Biochemist: The target is the flagellar secretion chaperone FliS from a Gammaproteobacteria bacterium: MINPIEAYSTMSEGQDLTPYEAVQVLLDGALEYTSAAIVAQKENNPAGRGEAVDTTLTIIGLLQDSLDRETGGELAQNLNALYDYMTRRLAHVALDKTSGTLEEVQALVVQIRDAWAQIDPAKEPAAL

The starting nanobody, numbered sequentially along its chain, is: EVQLVESGGGLVQAGGSLRLSCVASGITFEDSFMAWYRQPPGNERDWVATINPDFRFIADSVKGRFTVSRDNAKNTLYLQMNSLEPEDTATYYCWDPARSIWGQGTLVTVSS

Predicted complex (target, then binder):
Amino acid sequence: MINPIEAYSTMSEGQDLTPYEAVQVLLDGALEYTSAAIVAQKENNPAGRGEAVDTTLTIIGLLQDSLDRETGGELAQNLNALYDYMTRRLAHVALDKTSGTLEEVQALVVQIRDAWAQIDPAKEPAAL
Amino acid sequence: EVQLVESGGGLVQAGGSLRLSCVASGITFEDSFMAWYRQPPGNERDWVATINPDFRFIADSVKGRFTVSRDNAKNTLYLQMNSLEPEDTATYYCWDPARSIWGQGTLVTVSS
Repeated sequence: MINPIEAYSTMSEGQDLTPYEAVQVLLDGALEYTSAAIVAQKENNPAGRGEAVDTTLTIIGLLQDSLDRETGGELAQNLNALYDYMTRRLAHVALDKTSGTLEEVQALVVQIRDAWAQIDPAKEPAAL
Repeated sequence: EVQLVESGGGLVQAGGSLRLSCVASGITFEDSFMAWYRQPPGNERDWVATINPDFRFIADSVKGRFTVSRDNAKNTLYLQMNSLEPEDTATYYCWDPARSIWGQGTLVTVSS
């Protein structure tokens, strides 16, 4: 899988991806890196978990920054609240000896990604 | 003082249902995320469900069988557990992530 942060940056520089596709890549990346964090947590590998969580946080930040909260209405506000919540949960992940925090965040990512995949990109979806 | 109190646990046969309640006191819950966790005997606490005003998130292991809901007027969080299996045997806790407050737990035992 290509680096989702690098793919998003390439979109803004050279427009290799549409905005819809860039969000899809970020959501797939968040899913991948939360999965890597869960594996690292279960293997008692805090360095690997930390790297995967840092990447996840960067991706969530990009997703949150891409929201059009002024024109996106209730959906954009609700997504903003979800991204805020995910960030707060991940900030304290080291205090959780189980993978429960990471699994919770991944469940939120899955639900957002599944909803995003159902949007018709020809209709220019609301900002994230 | 802020407290979370779970109730509704008990002994139930496999295939049965229970509804757990978590009553919050000393806080208002309306815009908060709240969660259910469970701790099987001899294991760590594991995430079950999370809710905010608009969204509900359920762990894959119980998806389709458990439903989370809330009643803001009663300051109460619910977990509806259907099609219970022996593997669902655990102490169930509600949790307020913002305040880092756990309830005392309610025991659910599912017999085969």

Structural biologist: Every structure and binding outcome here is computed, not measured.

Biochemist: Do p.Thr50Tyr, p.Phe57Met and p.Pro97Leu together make the nanobody less effective at binding?

Structural biologist: Yes, far less effective in the prediction. In the starting design, Thr50 in CDR2 hydrogen-bonds to the target's Glu104, and both it and Pro97 in CDR3 rest on FliS Tyr85. Phe57, also in CDR2, covers FliS Leu82, Leu108 and Gln111. The mutant cannot be placed reliably, and no single change can be blamed.

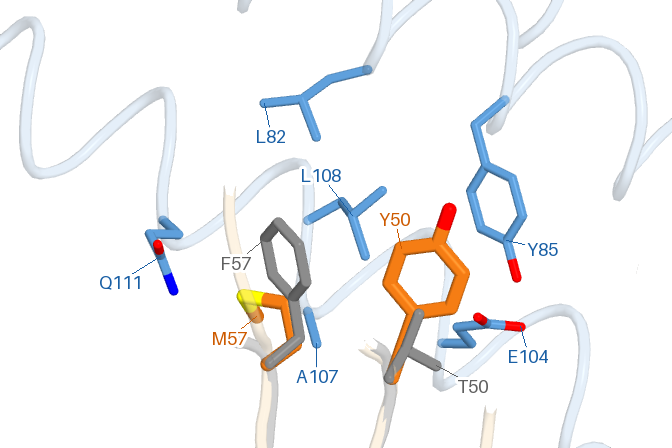
The p.Phe57Met and p.Thr50Tyr changes laid onto the earlier pose, with old side chains gray, new ones orange, and target residues including Tyr85, Glu104 and Leu108 blue. The close-ups each come from a single predicted structure, whose polar contacts are dashed; only those that persist from model to model count as bonds in the text.

Biochemist: Should p.Asp54Thr, p.Phe55Ile and p.Arg56Val, all in CDR2, bind worse than the current lead, our starting design?

Structural biologist: Yes, the expected binding is much worse. Asp54 lies against FliS Asn78, near the like-charged Glu74; Phe55 contacts the target's Asn78 and Leu82; Arg56 only grazes its Gln111. No dependable pose emerges, so any relief of charge repulsion may be outweighed by lost aromatic packing.

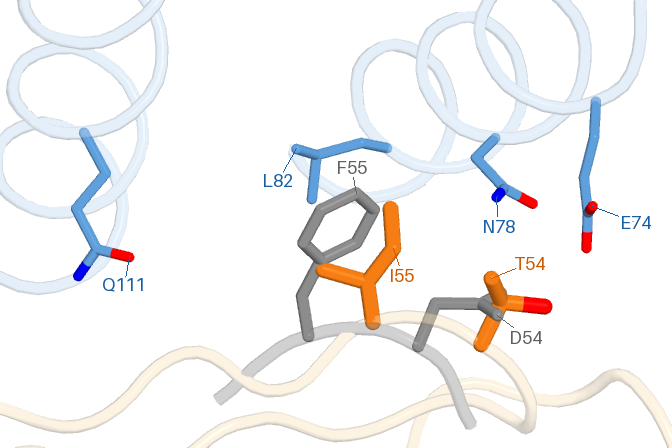
The p.Phe55Ile and p.Asp54Thr changes beside target Glu74, Asn78 and Leu82.

Biochemist: Is combining p.Phe33His, p.Asp54Arg and p.Phe57Tyr harmful or helpful to the complex?

Structural biologist: Very harmful, as modelled. Phe33 in CDR1 sits on a largely hydrophobic patch of FliS: Ala81, Leu82 and Tyr85. Arginine could in principle complement the target's Glu74, but both phenylalanines become more polar, which may suit their leucine neighbours poorly. The mutant's placement is too uncertain to tell.

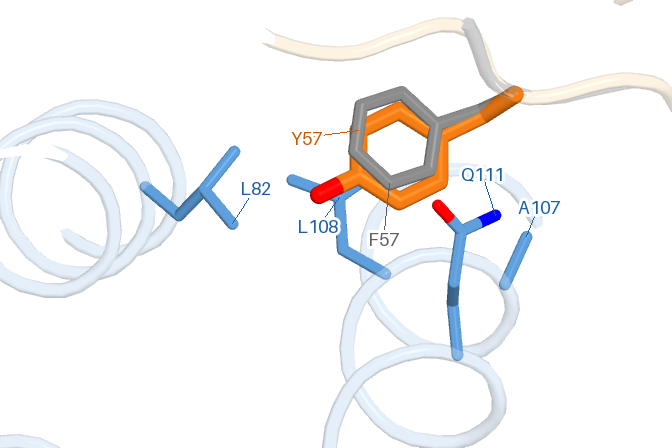
The p.Phe57Tyr change overlaid on the earlier pose near target Leu82, Ala107 and Leu108.

Biochemist: Comment on whether p.Thr50Lys with p.Asp54Ala and p.Phe57Tyr favours binding.

Structural biologist: It strongly disfavours predicted binding, leaving no credible pose. Lysine might seem a natural partner for FliS Glu104, but it is much longer than the threonine that already reaches that residue. Crowding is plausible, though the added hydroxyl at 57 or the shortened side chain at 54 could also matter.

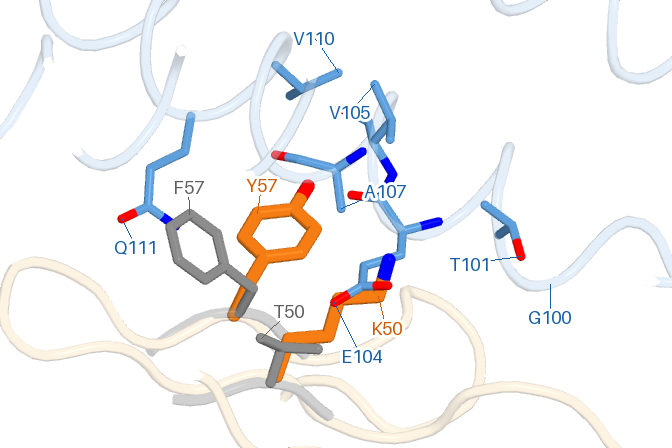
The p.Phe57Tyr and p.Thr50Lys changes superimposed on the earlier pose near target Glu104, Ala107 and Gln111.

Biochemist: True or false: with p.Phe33Leu, p.Thr50Asn and p.Phe57Leu, the nanobody no longer binds as well as the current lead.

Structural biologist: True; it is predicted to bind far less well. The changes preserve hydrophobicity against FliS Leu82 and polarity against its Glu104, yet no convincing complex forms. Shape apparently matters too, at one or more of these positions.

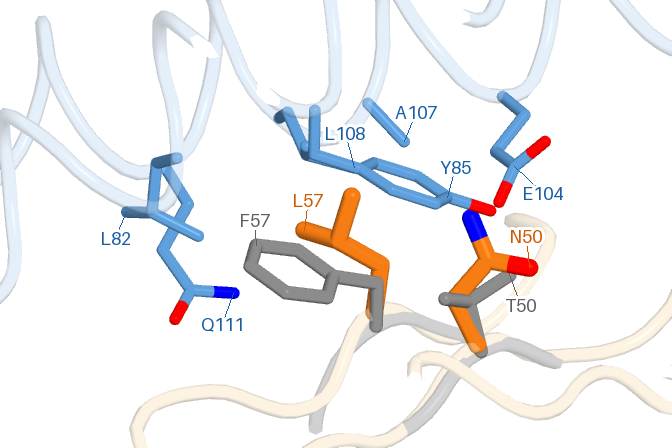
The p.Phe57Leu and p.Thr50Asn changes laid onto the earlier pose near target Leu82, Glu104 and Leu108.

Biochemist: Does p.Phe55Thr alone make the nanobody less effective?

Structural biologist: Yes, computed binding drops sharply, and the pose becomes uncertain. This isolates position 55. A small, polar threonine probably cannot replace the broad surface that the ring presents to FliS Asn78 and Leu82.

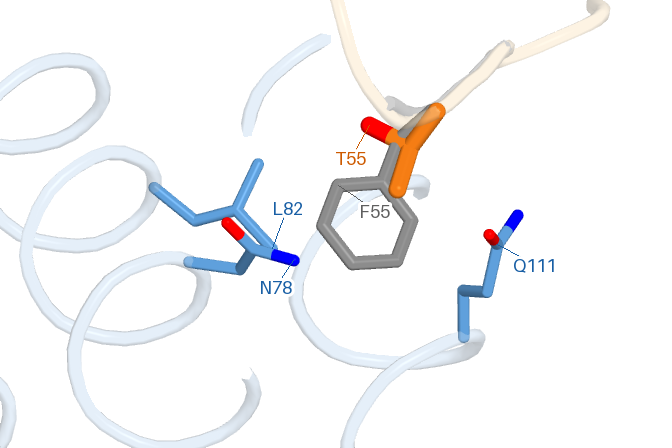
The p.Phe55Thr change overlaid on the earlier pose beside target Asn78 and Leu82.

Biochemist: Should a mutant with p.Phe33Glu, p.Phe55Ser and p.Phe57Leu bind worse than the current lead?

Structural biologist: Yes, far worse by prediction, with no trustworthy pose. All three rings around FliS Leu82 disappear, and a charge replaces the one on its Ala81 and Tyr85. Given the previous mutant, serine at 55 might be damaging enough by itself.

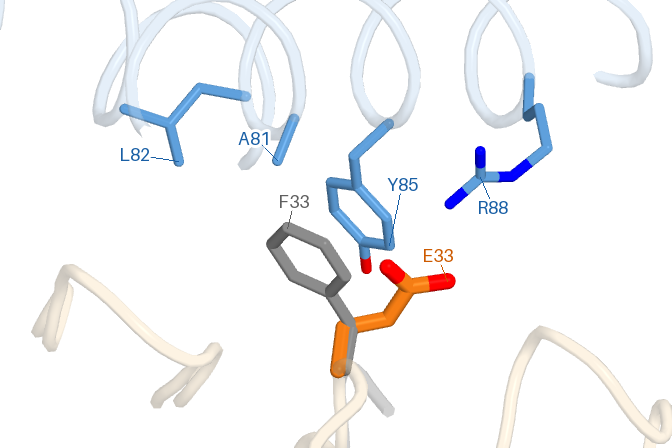
The p.Phe33Glu change superimposed on the earlier pose near target Ala81, Leu82, Tyr85 and Arg88.

Biochemist: Is p.Pro53Leu harmful or helpful?

Structural biologist: It is predicted to be very harmful. Pro53 has no consistent contact with FliS, and the mutant has no reliable pose, so contacts do not explain this. Proline restricts the backbone and may help shape CDR2 in this particular sequence.

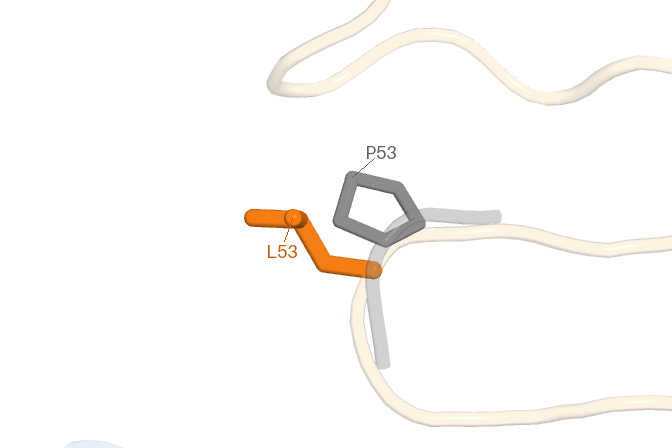
The p.Pro53Leu change, with no target residue close enough to be drawn.

Biochemist: Comment on whether p.Phe57Val favours binding.

Structural biologist: It greatly favours predicted binding, and this mutant becomes the current lead. Where phenylalanine touched FliS Leu82, Leu108 and Gln111, valine nestles against Ala107 and Leu108. The nanobody's Trp47 gives up Ala107, but framework Glu44 gains contact with FliS Lys97, and Asp46 touches and hydrogen-bonds to FliS Thr98. I infer that a compact hydrophobic side chain lets the whole nanobody seat better.

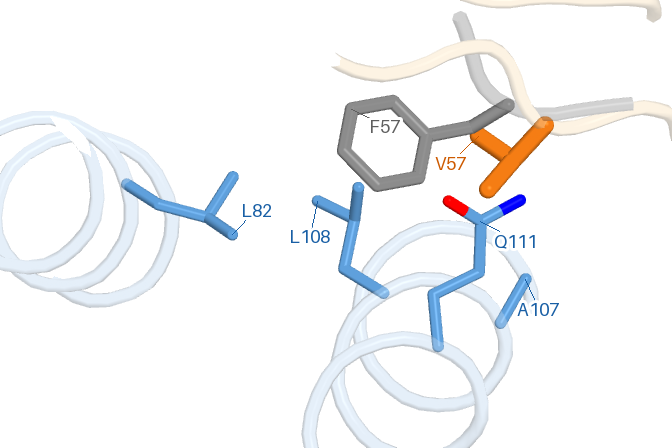
The p.Phe57Val change among target Leu82, Ala107, Leu108 and Gln111.

Biochemist: True or false: adding p.Thr28Ile, p.Asp54Gly and p.Phe55Val leaves it binding less well.

Structural biologist: True, much less well in the model. In the current lead, Asp54 touches and hydrogen-bonds to FliS Asn78; glycine merely brushes the target's Gln111. Val55 still meets FliS Leu82, but Arg56 loses its backbone hydrogen bond to Gln111. Position 28 in CDR1 has no steady contact either way, so disturbed CDR2 packing seems the likelier cause.

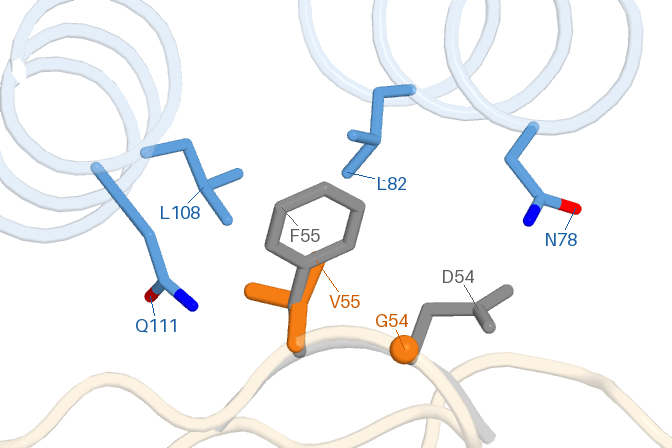
The p.Phe55Val and p.Asp54Gly changes near target Asn78, Leu82 and Gln111.

Biochemist: Does p.Thr50Asn by itself render the current lead less effective?

Structural biologist: Yes, predicted binding falls steeply, and no firm pose remains. Thr50 fits against FliS Tyr85 and Glu104 while hydrogen-bonding to the latter. Asparagine can donate hydrogen bonds too, so threonine's size and hydroxyl placement probably matter more than polarity alone.

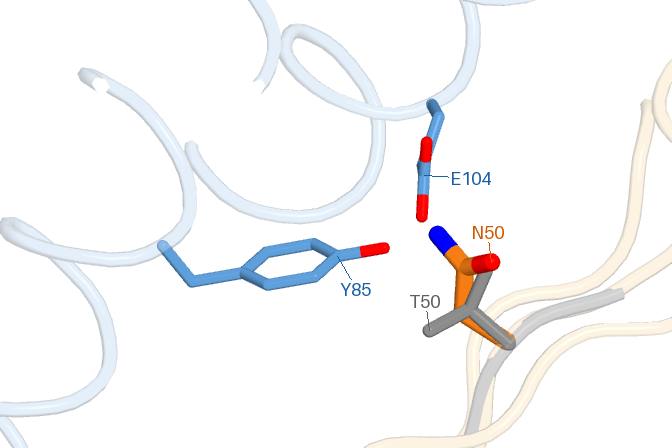
The p.Thr50Asn change laid onto the earlier pose beside target Tyr85 and Glu104.

Biochemist: Should p.Phe55Thr with p.Arg56Ser and p.Ser100Asp bind worse than the current lead?

Structural biologist: Yes, it is expected to bind far worse, and its position on FliS is unresolved. Ser100 in CDR3 had no regular contact, and Arg56 bonded to FliS Gln111 through backbone, which serine also has. Losing the ring on the target's Leu82 is my main suspect, since p.Phe55Thr was costly alone.

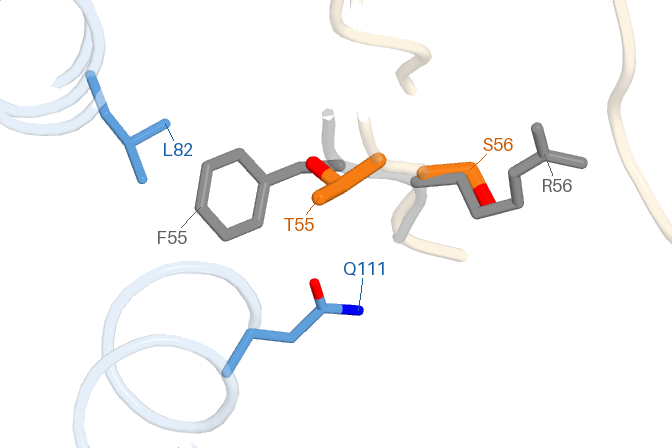
The p.Phe55Thr and p.Arg56Ser changes overlaid on the earlier pose near target Leu82 and Gln111.

Biochemist: Are p.Asp54Gly, p.Phe55Val and p.Ile58Tyr together harmful or helpful?

Structural biologist: Markedly harmful, the prediction says. Again Gly54 abandons FliS Asn78, Val55 stays on Leu82, and Arg56 loses its bond to Gln111. The nanobody's Trp47 regains FliS Ala107, while Asp46 stops packing against Thr98. Neither residue at 58 steadily touches the target. The repeated loss points to the 54 and 55 pair without separating them.

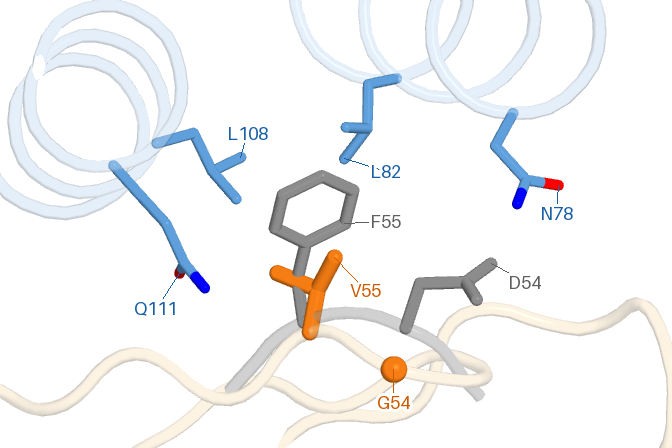
The p.Phe55Val and p.Asp54Gly changes with target Asn78, Leu82, Leu108 and Gln111.

Biochemist: Comment on whether p.Asp54Glu favours or disfavours binding.

Structural biologist: It does neither; predicted binding is about the same, and the current lead stays. Glutamate still lies against FliS Asn78, but loses the hydrogen bond and approaches the like-charged Glu74. That bond appears dispensable.

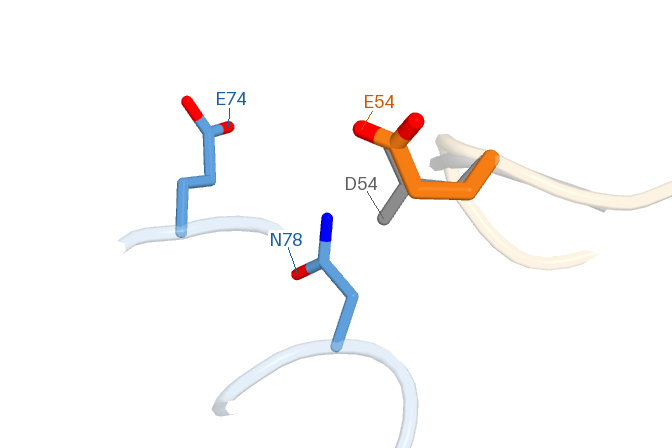
The p.Asp54Glu change beside target Glu74 and Asn78.

Biochemist: True or false: with p.Asn52Phe, p.Pro53Leu and p.Ala98Asp, the nanobody no longer binds as well.

Structural biologist: False; it is predicted to bind better, and all three carry forward into the current lead. None of the old residues touched FliS consistently. In CDR2, Phe52 now covers the target's Ala81 and Leu82, and Leu53 meets its Asn78. In CDR3, Asp98 forms a salt bridge with FliS Arg88. Phe33 gains contact with the target's Ala81, while Thr50 leaves Tyr85 and Asp54 leaves Asn78. Added hydrophobic cover and charge pairing could explain the gain, but the credit cannot be divided. Since p.Pro53Leu alone hurt the starting design, its effect may depend on its neighbours.

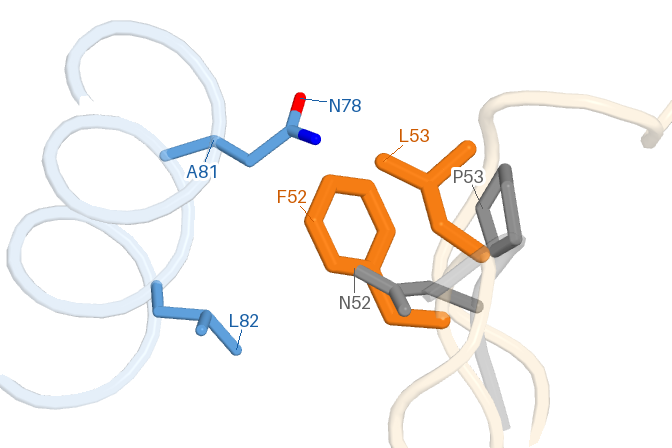
The p.Asn52Phe and p.Pro53Leu changes near target Asn78, Ala81 and Leu82.

Biochemist: Do p.Val57Asn, p.Trp95Phe and p.Asp98Phe make it less effective?

Structural biologist: Yes, far less effective as computed, with no settled pose. Val57, now against FliS Ala107, Leu108 and Gln111, turns polar. Trp95 in CDR3, which leans on the target's Arg89, shrinks, and the charge that pairs with its Arg88 disappears. Any of these could contribute.

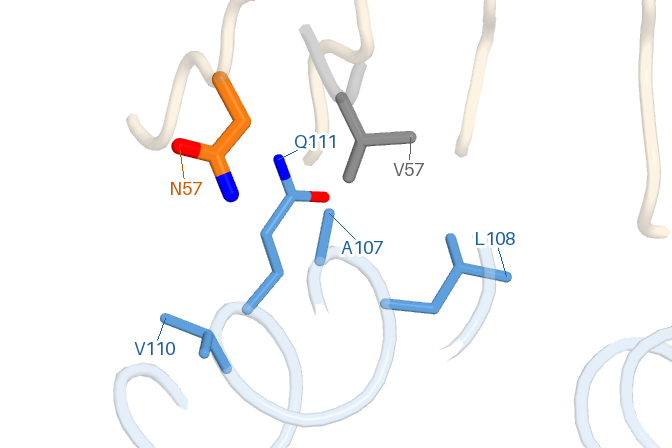
The p.Val57Asn change superimposed on the earlier pose near target Ala107, Leu108 and Gln111.

Biochemist: Should p.Arg56Asn bind worse than the current lead?

Structural biologist: No, about the same in the prediction, so the change is not kept. Asparagine preserves the backbone hydrogen bond to FliS Gln111, which likely explains the tolerance. The nanobody's Phe33 loses contact with the target's Ala81 at no evident cost.

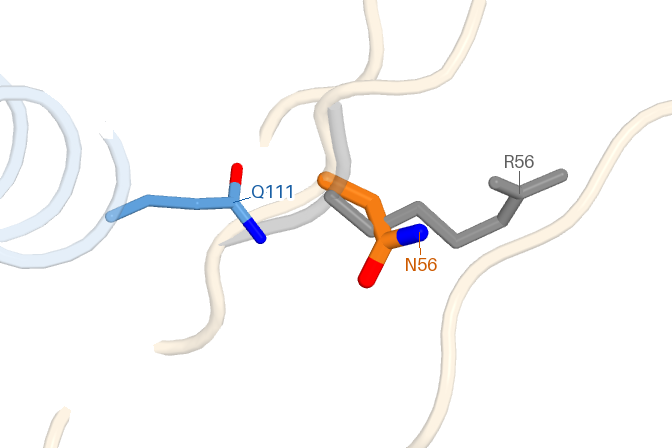
The p.Arg56Asn change beside target Gln111.

Biochemist: Which design is best overall?

Structural biologist: The one carrying p.Asn52Phe, p.Pro53Leu, p.Phe57Val and p.Ala98Asp, with a confidently modelled interface and far better predicted binding than the start: EVQLVESGGGLVQAGGSLRLSCVASGITFEDSFMAWYRQPPGNERDWVATIFLDFRVIADSVKGRFTVSRDNAKNTLYLQMNSLEPEDTATYYCWDPDRSIWGQGTLVTVSS

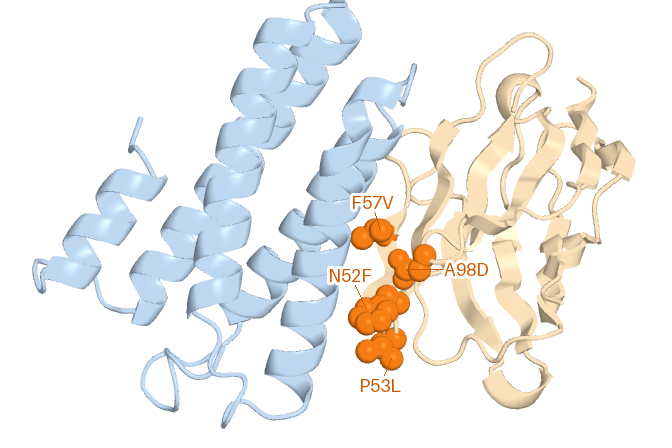
The whole final complex, with the target pale blue, the nanobody pale orange, and side chains differing from the start as orange spheres.

Biochemist: What does FliS want from a binder?

Structural biologist: The predictions favour hydrophobic cover over its Ala81, Leu82 and Tyr85, supplied by the nanobody's Phe33, Phe52, Phe55 and Pro97, with Leu53 alongside on FliS Asn78. They favour compact valine at 57 against the target's Ala107 and Leu108, and threonine at 50 for its Glu104. In the best design, Asp98 pairs with FliS Arg88, while Trp95 and Tyr37 engage Arg89. Framework Glu44, Asp46 and Trp47 hold the target's stretch from Lys97 to Glu104, though their importance is untested.

Glutamate at 54 and asparagine at 56 appear tolerated. The predictions argue against shrinking Phe55, swapping Thr50 for asparagine, restoring the bulky phenylalanine at 57, or introducing Leu53 alone into the starting loop.